# Designing a minibinder for a loop-rich site on a shiitake serine protease inhibitor

This site on the serine protease inhibitor of Lentinula edodes mixes arginines and glutamates with exposed leucines and an isoleucine, mostly on loops. A binder has to cover the nonpolar side chains while leaving the neighbouring charges and backbone groups with either water or a polar partner.

Target sequence: SLETGRYLIHNGNNIVSRNLAEDRSLNPKRIVLLEPTDKIQLTWIIEKSGDEYILNNRGAPTAHIEDHVFALLIHQEGATKWSIEAVPRHGRNAYIIKGSDGKGWVAPDKAGEQIIYRTLIVGPSEPPTFPLNQVFQIIKLE

Starting binder, a helical design of 79 residues: MTEAEKAEKGRRARAFLLKYETFLREKYPDDKDAIKMLDYFRKYLEQGNDKRLVNLLGQFVMDGFAEDVPEEEYEFLLQ

Modelled complex:
Amino acid sequence: SLETGRYLIHNGNNIVSRNLAEDRSLNPKRIVLLEPTDKIQLTWIIEKSGDEYILNNRGAPTAHIEDHVFALLIHQEGATKWSIEAVPRHGRNAYIIKGSDGKGWVAPDKAGEQIIYRTLIVGPSEPPTFPLNQVFQIIKLE
Amino acid sequence: MTEAEKAEKGRRARAFLLKYETFLREKYPDDKDAIKMLDYFRKYLEQGNDKRLVNLLGQFVMDGFAEDVPEEEYEFLLQ
């Protein structure tokens, strides 16, 4: 399982983070795919809470709102407690990020688009495999 | 971050708000986003909610609203 700490989250070659350019409002901020960049401030703080996790980006915990994942600047009591399941058939740092009712994080087709919150697909094999757009690399930083 | 480091960040955030709130409200009297953030800072200060105060004040600085405040006053929020 993951420890509380600082992490990078990727899907394929793309970075998962808040957008580099956001408006100045207090509205929830989109969690998006970004093309690889040398800009800093793309790290996550993951906080372990029992068997679940709070995923924070730039000090804002994440939640699902309808079919998408956002970071909450206010009303943070509404943050989602995520279940993070290792899926080692997909690699050493490969994980599924789940909410409730069989839903979880799904990467969109293109960089710049928002992370989707949707019913997850489970492959029929034993142990199961998963579509690659549901598999995230979560890498602890020293 | 240790509990002592969190406590110190909270203390510094409260001190910052007490020192600069009036200046910032006067600087941004017509900026709805800035005023709404300042209202939440006041609320969190009154509630003793240091965690939320620190997080939202950090967002305020990152959004560029503290540009006329000396950097040493808010740099603790950028770490």

All structures and binding outcomes here are computed predictions, not measurements. Each candidate makes one or more changes to the running best binder, initially the starting design.

## 1. Q59V

Q59V may render the binder far less potent than the running best, according to the prediction. Binder Gln59, on helix 3, hydrogen-bonds to target Arg18 and rests against target Leu73. With valine, no reliable binding pose emerges, so the cause is uncertain. A β-branched side chain may fit poorly in this helical position at the interface. The change is dropped.

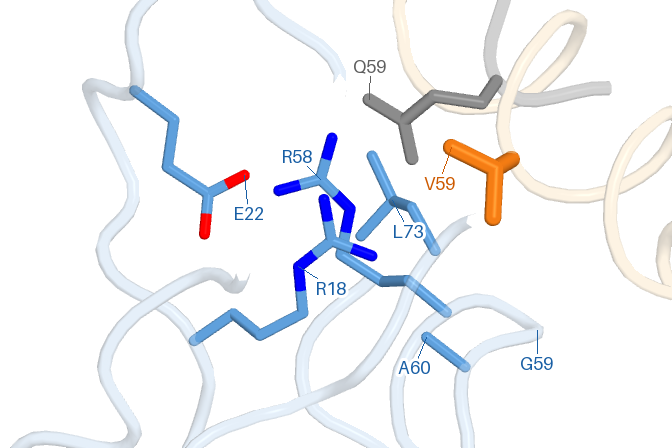
Q59V near target Arg18, Arg58 and Leu73, with the old side chain gray, the new one orange and target residues blue. In every panel, a dashed line is a polar contact in that particular model; the text follows the consensus of the predictions, so the two can differ.

## 2. M62S

M62S is predicted to leave the binder neither more nor less potent. Binder Met62, on helix 3, only grazes target Gln41 and Arg58. Serine stays marginally in touch with the arginine, while binder Leu56 gains contact with target Leu26. The methionine seems to contribute little, but it stays.

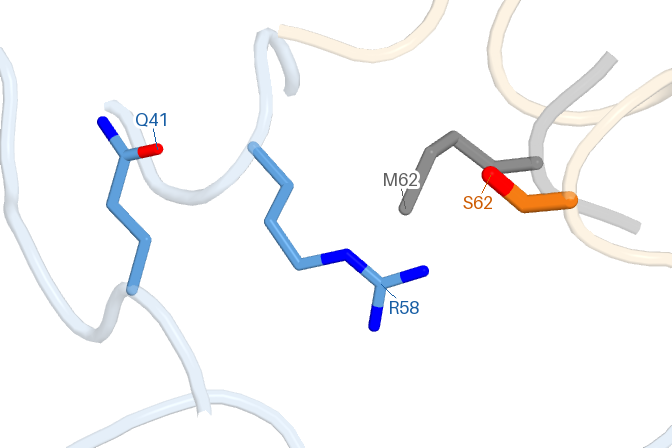
M62S beside target Gln41 and Arg58.

## 3. L56Y/D63Y

For predicted binding, L56Y/D63Y is very harmful. On helix 3, binder Leu56 lightly brushes target Leu26 and Leu73, while binder Asp63 lies against target Arg24 and hydrogen-bonds to it through its own backbone. With both tyrosines, the binder cannot be placed with confidence. Crowding is plausible, but this pair alone cannot show which change is responsible. Neither is kept.

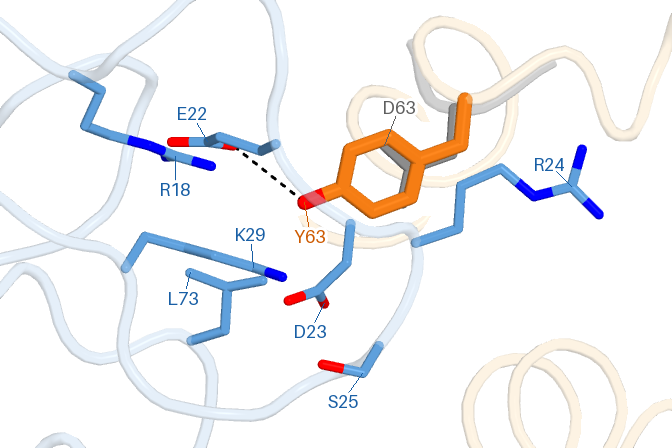
D63Y with target Arg18, Glu22, Arg24 and Leu73.

## 4. M62L/E75A

M62L/E75A may leave the binder about as potent as the running best, as modelled. Binder Leu62 settles against target Arg58, and position 75, on binder helix 4, has no lasting target contact before or after. Binder Leu56 picks up target Leu26, while binder Asp33 loses target Ser25. These small shifts may offset each other, and the pair is not carried forward.

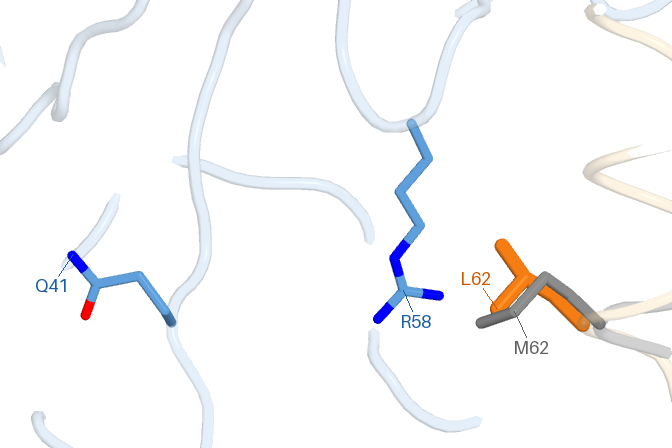
M62L beside target Gln41 and Arg58.

## 5. F65W

F65W makes no clear difference to computed potency. In a binder loop, both Phe65 and Trp65 lie against target Arg24, although binder Asp33 loses its contact with that arginine. The larger ring finds no new partner, suggesting that phenylalanine already supplies enough surface. Phe65 remains.

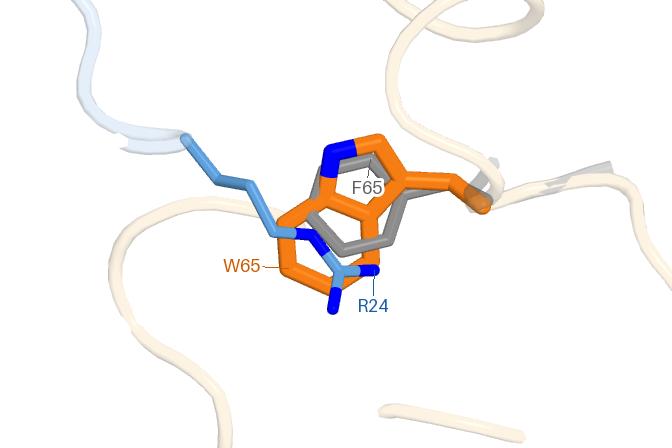
F65W next to target Arg24.

## 6. M37I

For binding to the target, M37I is predicted to be slightly harmful. Either side chain reaches target Leu26 from binder helix 2, but with isoleucine, binder Tyr40 loses contact with that leucine. New packing of binder Arg52 on target Glu77 and binder Met62 on target Gln41 does not compensate. Branching near the backbone may disturb the local fit, and the change is dropped.

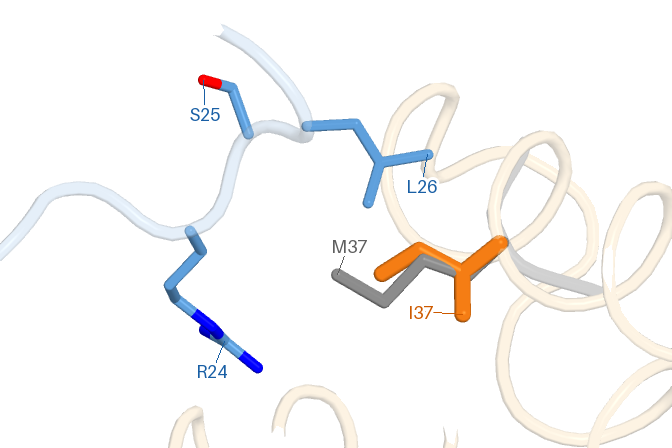
M37I with target Arg24, Ser25 and Leu26.

## 7. K36E/D63F

K36E/D63F may render the binder far more potent than the running best, the prediction indicates. On helix 2, binder Glu36 contacts target Leu26 as lysine did. Binder Phe63 preserves the packing and backbone hydrogen bond with target Arg24 and also reaches target Leu73. Binder Gln59 gains a hydrogen bond to the backbone of target Arg58.

The ring plausibly covers nonpolar surface that aspartate could not, and glutamate may suit the positive charges on this part of the target. Neither change can be credited alone. The pair becomes the running best.

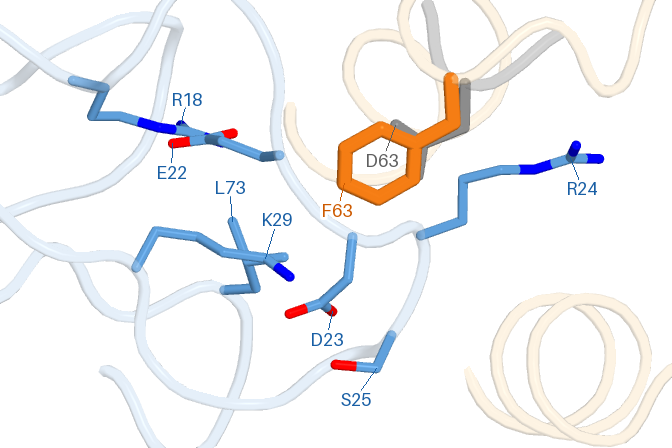
D63F with target Arg18, Glu22, Arg24 and Leu73.

## 8. Y40L/F65Y

Y40L/F65Y is expected to render the binder less potent. From helix 2, binder Tyr40 spans target Leu26 and Ile74, which the shorter leucine scarcely reaches. Binder Tyr65 still meets target Arg24. The salt bridge from binder Lys51 to target Glu47 disappears, and binder Asn55 trades packing on target Gly59 for a hydrogen bond to target Gln76. Lost coverage at position 40 is the likelier cause. Neither change is kept.

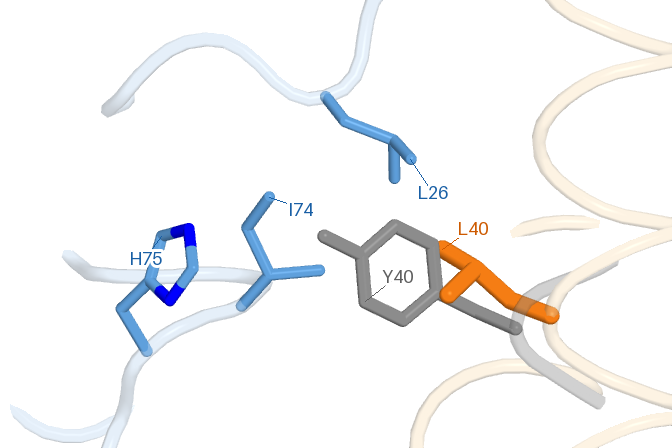
Y40L beside target Leu26, Ile74 and His75.

## 9. R52Q

For modelled binding, R52Q is beneficial. Binder Arg52, on helix 3, forms a salt bridge with target Glu77. Glutamine hydrogen-bonds to that glutamate instead, and also lies against target Gln76 and bonds to its backbone. Binder Asn55 gains a hydrogen bond to target Gln76 but loses packing on target Gly59, and binder Leu56 meets target Ile74. The shorter amide appears to fit this loop more closely, and R52Q joins the running best.

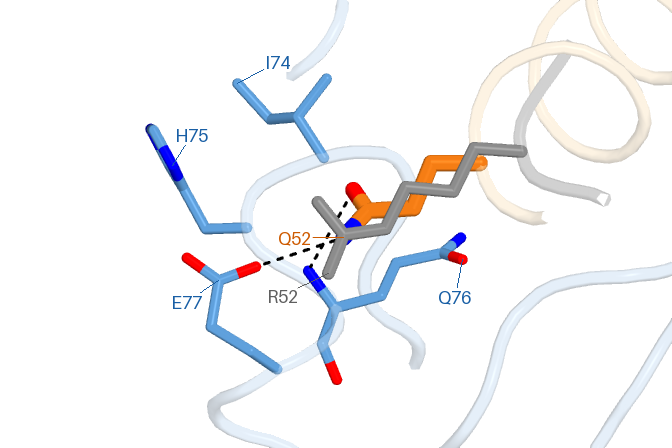
R52Q along target Ile74, His75, Gln76 and Glu77.

## 10. F65Y

F65Y alone is predicted to leave the binder about as potent as the running best. Binder Tyr65 keeps its contact with target Arg24 and adds a hydrogen bond, but binder Phe63 loses its backbone bond to the same residue. Binder Asn55 regains packing on target Gly59, while binder Met62 loses it on target Arg58. This apparently even trade points to Y40L as the liability in candidate 8. Phe65 stays.

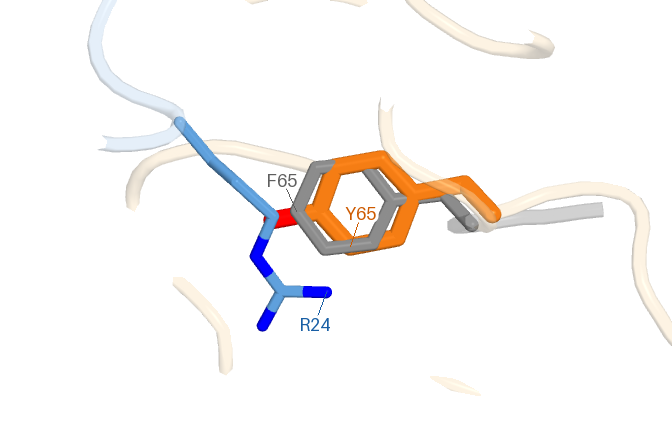
F65Y next to target Arg24.

## 11. M37H

M37H renders the binder more potent in the prediction. Binder His37 retains methionine's contact with target Leu26 and adds a hydrogen bond to the backbone of target Arg24. Binder Asn55 also recovers its packing against target Gly59. The imidazole probably suits a spot where a nonpolar side chain adjoins exposed backbone, offering a polar group that methionine and isoleucine lack. M37H is carried forward.

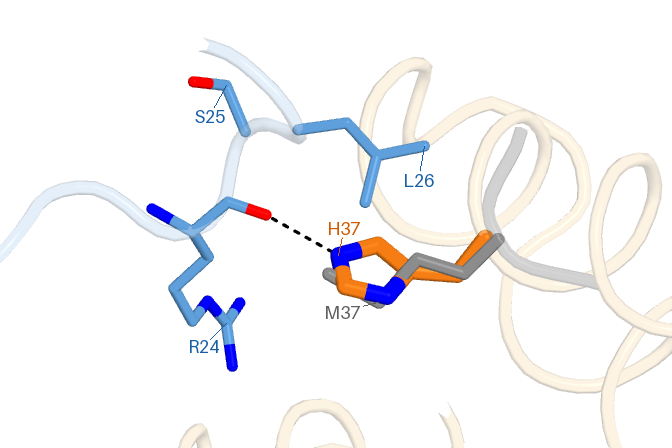
M37H with target Arg24, Ser25 and Leu26.

## 12. Q59S

For computed binding, Q59S is essentially inconsequential. Binder Gln59 hydrogen-bonds to target Arg18 and the backbone of target Arg58, and contacts target Leu73. Serine only skims the latter two, and the contacts do not explain why this costs so little. Valine's effect in candidate 1 may therefore reflect shape or lack of polarity more than a lost bond, though the surrounding design differs. Gln59 is retained.

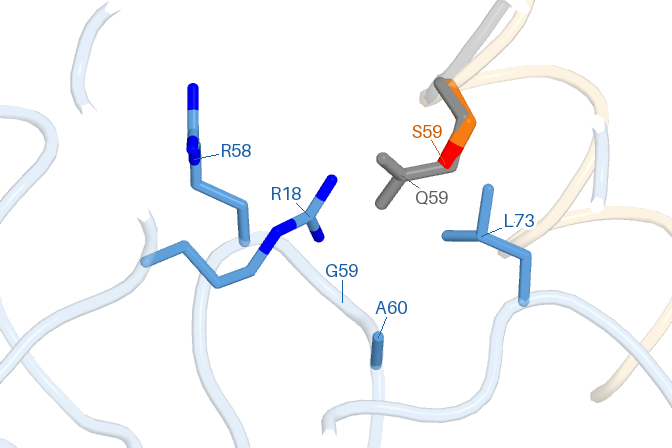
Q59S near target Arg18, Arg58 and Leu73.

## 13. G64Q

G64Q may make the binder slightly less potent than the running best, as modelled. This binder loop position hardly reaches target Arg24 with either residue. Binder Leu56 gains contact with target Leu26, while binder Met62 loses target Arg58. Glycine may allow a loop conformation that glutamine adopts less easily, and it stays.

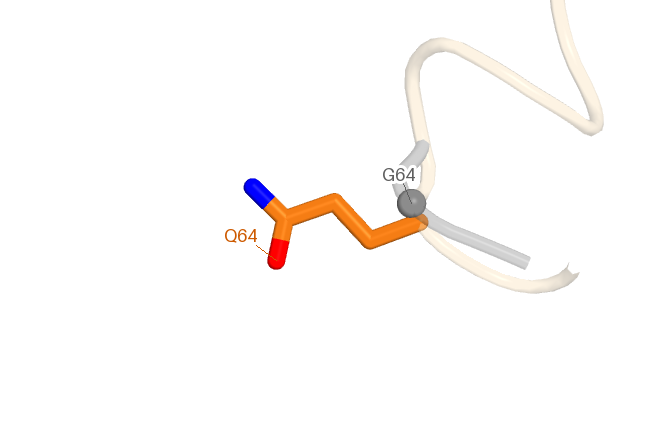
G64Q, with no target residue close enough to be drawn.

## 14. F63Y

F63Y is expected to render the binder neither more nor less potent. Binder Tyr63 keeps the interactions with target Arg24 and Leu73 and adds hydrogen bonds to target Arg18 and Glu22. These may only repay the cost of removing water from the polar groups. Tolerance of tyrosine here suggests that L56Y is the main problem in candidate 3, albeit in a different background. Phe63 remains.

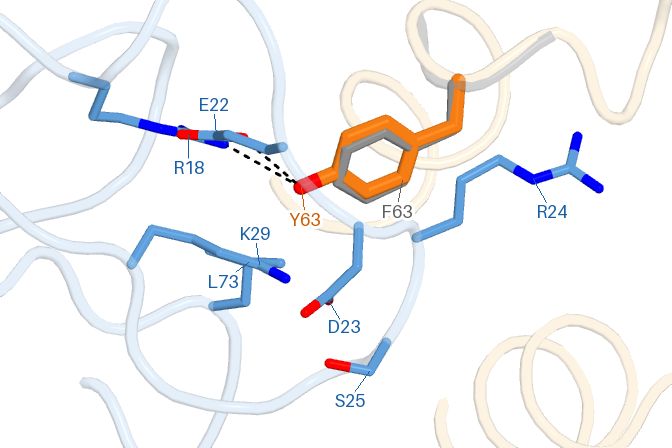
F63Y with target Arg18, Glu22, Arg24 and Leu73.

## 15. E36I

For predicted binding, E36I is harmful. Binder Ile36 still contacts target Leu26, but polar links vanish elsewhere: binder His37 to the backbone of target Arg24, binder Tyr40 to target His75, and binder Lys51 to target Glu47. Removing the charge or adding a β-branch may shift how helix 2 sits. Glu36 is kept.

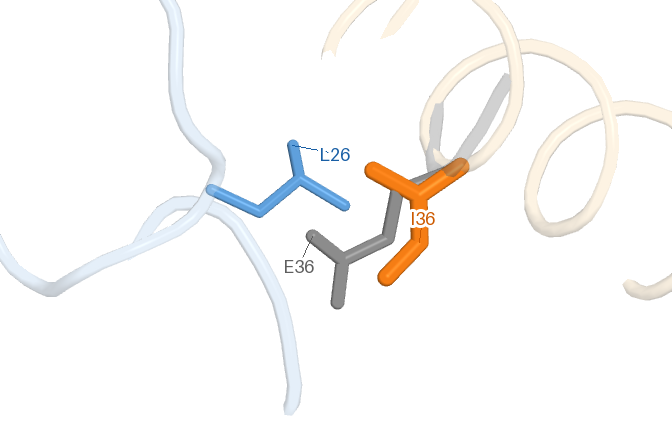
E36I beside target Leu26.

## 16. M62Q

M62Q may render the binder less potent than the running best, by the computed comparison. Binder Gln62 rests on target Arg58 as methionine does, yet binder Tyr40 loses its hydrogen bond to target His75, and binder Gln52 its bond to the backbone of target Gln76. Since serine is tolerated in candidate 2, polarity alone is an unlikely cause, and the local contacts offer no explanation. The change is dropped.

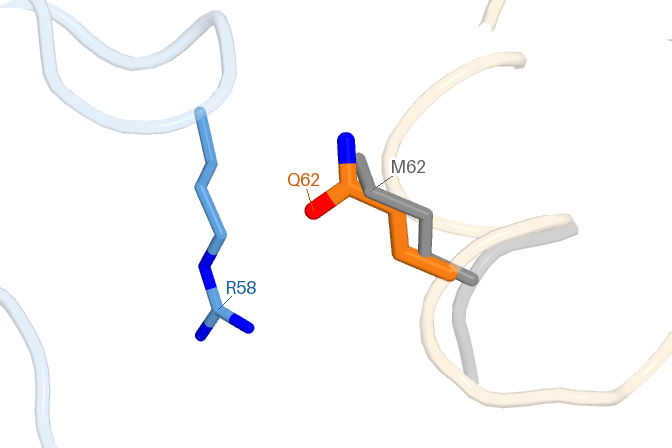
M62Q next to target Arg58.

## 17. F41A

F41A is predicted to render the binder slightly more potent. Position 41, on binder helix 2, has no persistent target contact with either residue, and binder Leu56 loses its packing against target Leu73 and Ile74. The contacts do not account for the gain, although removing the ring might let the helices settle differently. F41A enters the running best.

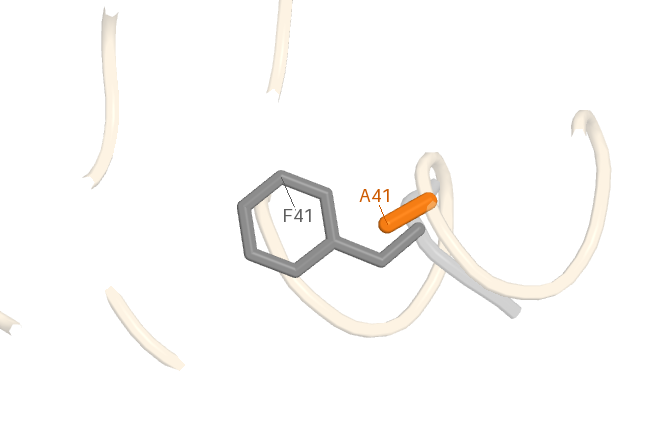
F41A, with no target residue near enough to be drawn.

## 18. M62L

For binding to the target, M62L is predicted to be inconsequential. Binder Met62 lies against target Arg58, whereas leucine here only grazes it. As in candidates 2 and 4, the closeness of this contact seems to matter little. Met62 stays.

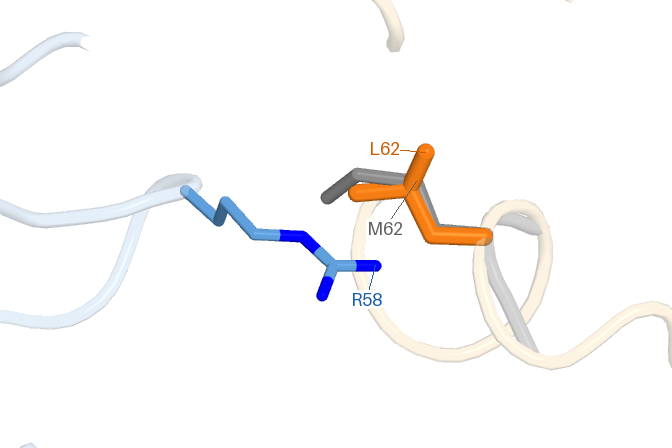
M62L next to target Arg58.

## The resulting design

The best design overall is candidate 17, which carries K36E/M37H/F41A/R52Q/D63F. It is predicted to bind far better than the starting design, and its interface is modelled with confidence.

Final sequence: MTEAEKAEKGRRARAFLLKYETFLREKYPDDKDAIEHLDYARKYLEQGNDKQLVNLLGQFVMFGFAEDVPEEEYEFLLQ

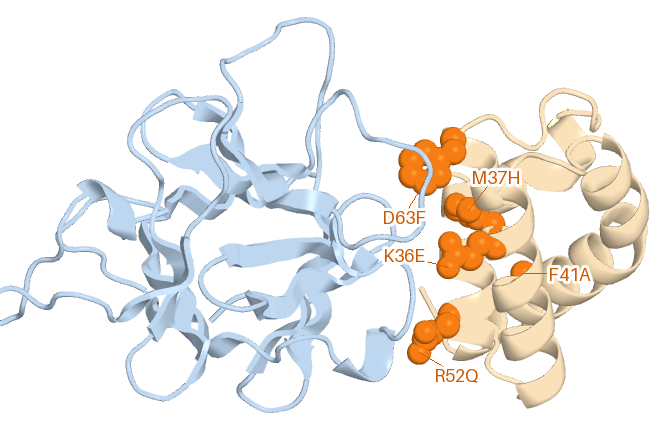
The whole final complex, with the target pale blue, the binder pale orange and the side chains that differ from the start as orange spheres.

## What this target wants from a binder

The predictions favor aromatic cover for the target's exposed nonpolar surface, supplied from helices 2 and 3. Binder Tyr40 spans target Leu26, Ile74 and His75, and phenylalanine or tyrosine at binder position 63 bridges target Arg24 and Leu73. At binder position 65, phenylalanine, tyrosine and tryptophan serve about equally against target Arg24.

They also favor polar side chains that both pack against the target's loops and hydrogen-bond to their backbone: binder His37 at target Arg24 and Leu26, and binder Gln52 at target Gln76. Glutamate is preferred to isoleucine at binder position 36, and alanine slightly to phenylalanine at 41. Binder Lys51 pairs with target Glu47, and binder Asn55 bonds to target Gly59 and Gln76, though neither is tested directly.

The predictions argue against the β-branched replacements tried at binder positions 36, 37 and 59, and against glutamine at 62 or, mildly, 64. Leucine at 40 and tyrosine at 56 are probably also best avoided. Extra hydrogen bonds from tyrosine at 63 or 65 bring no predicted gain, so a new bond is best judged together with its effect on the rest of the interface.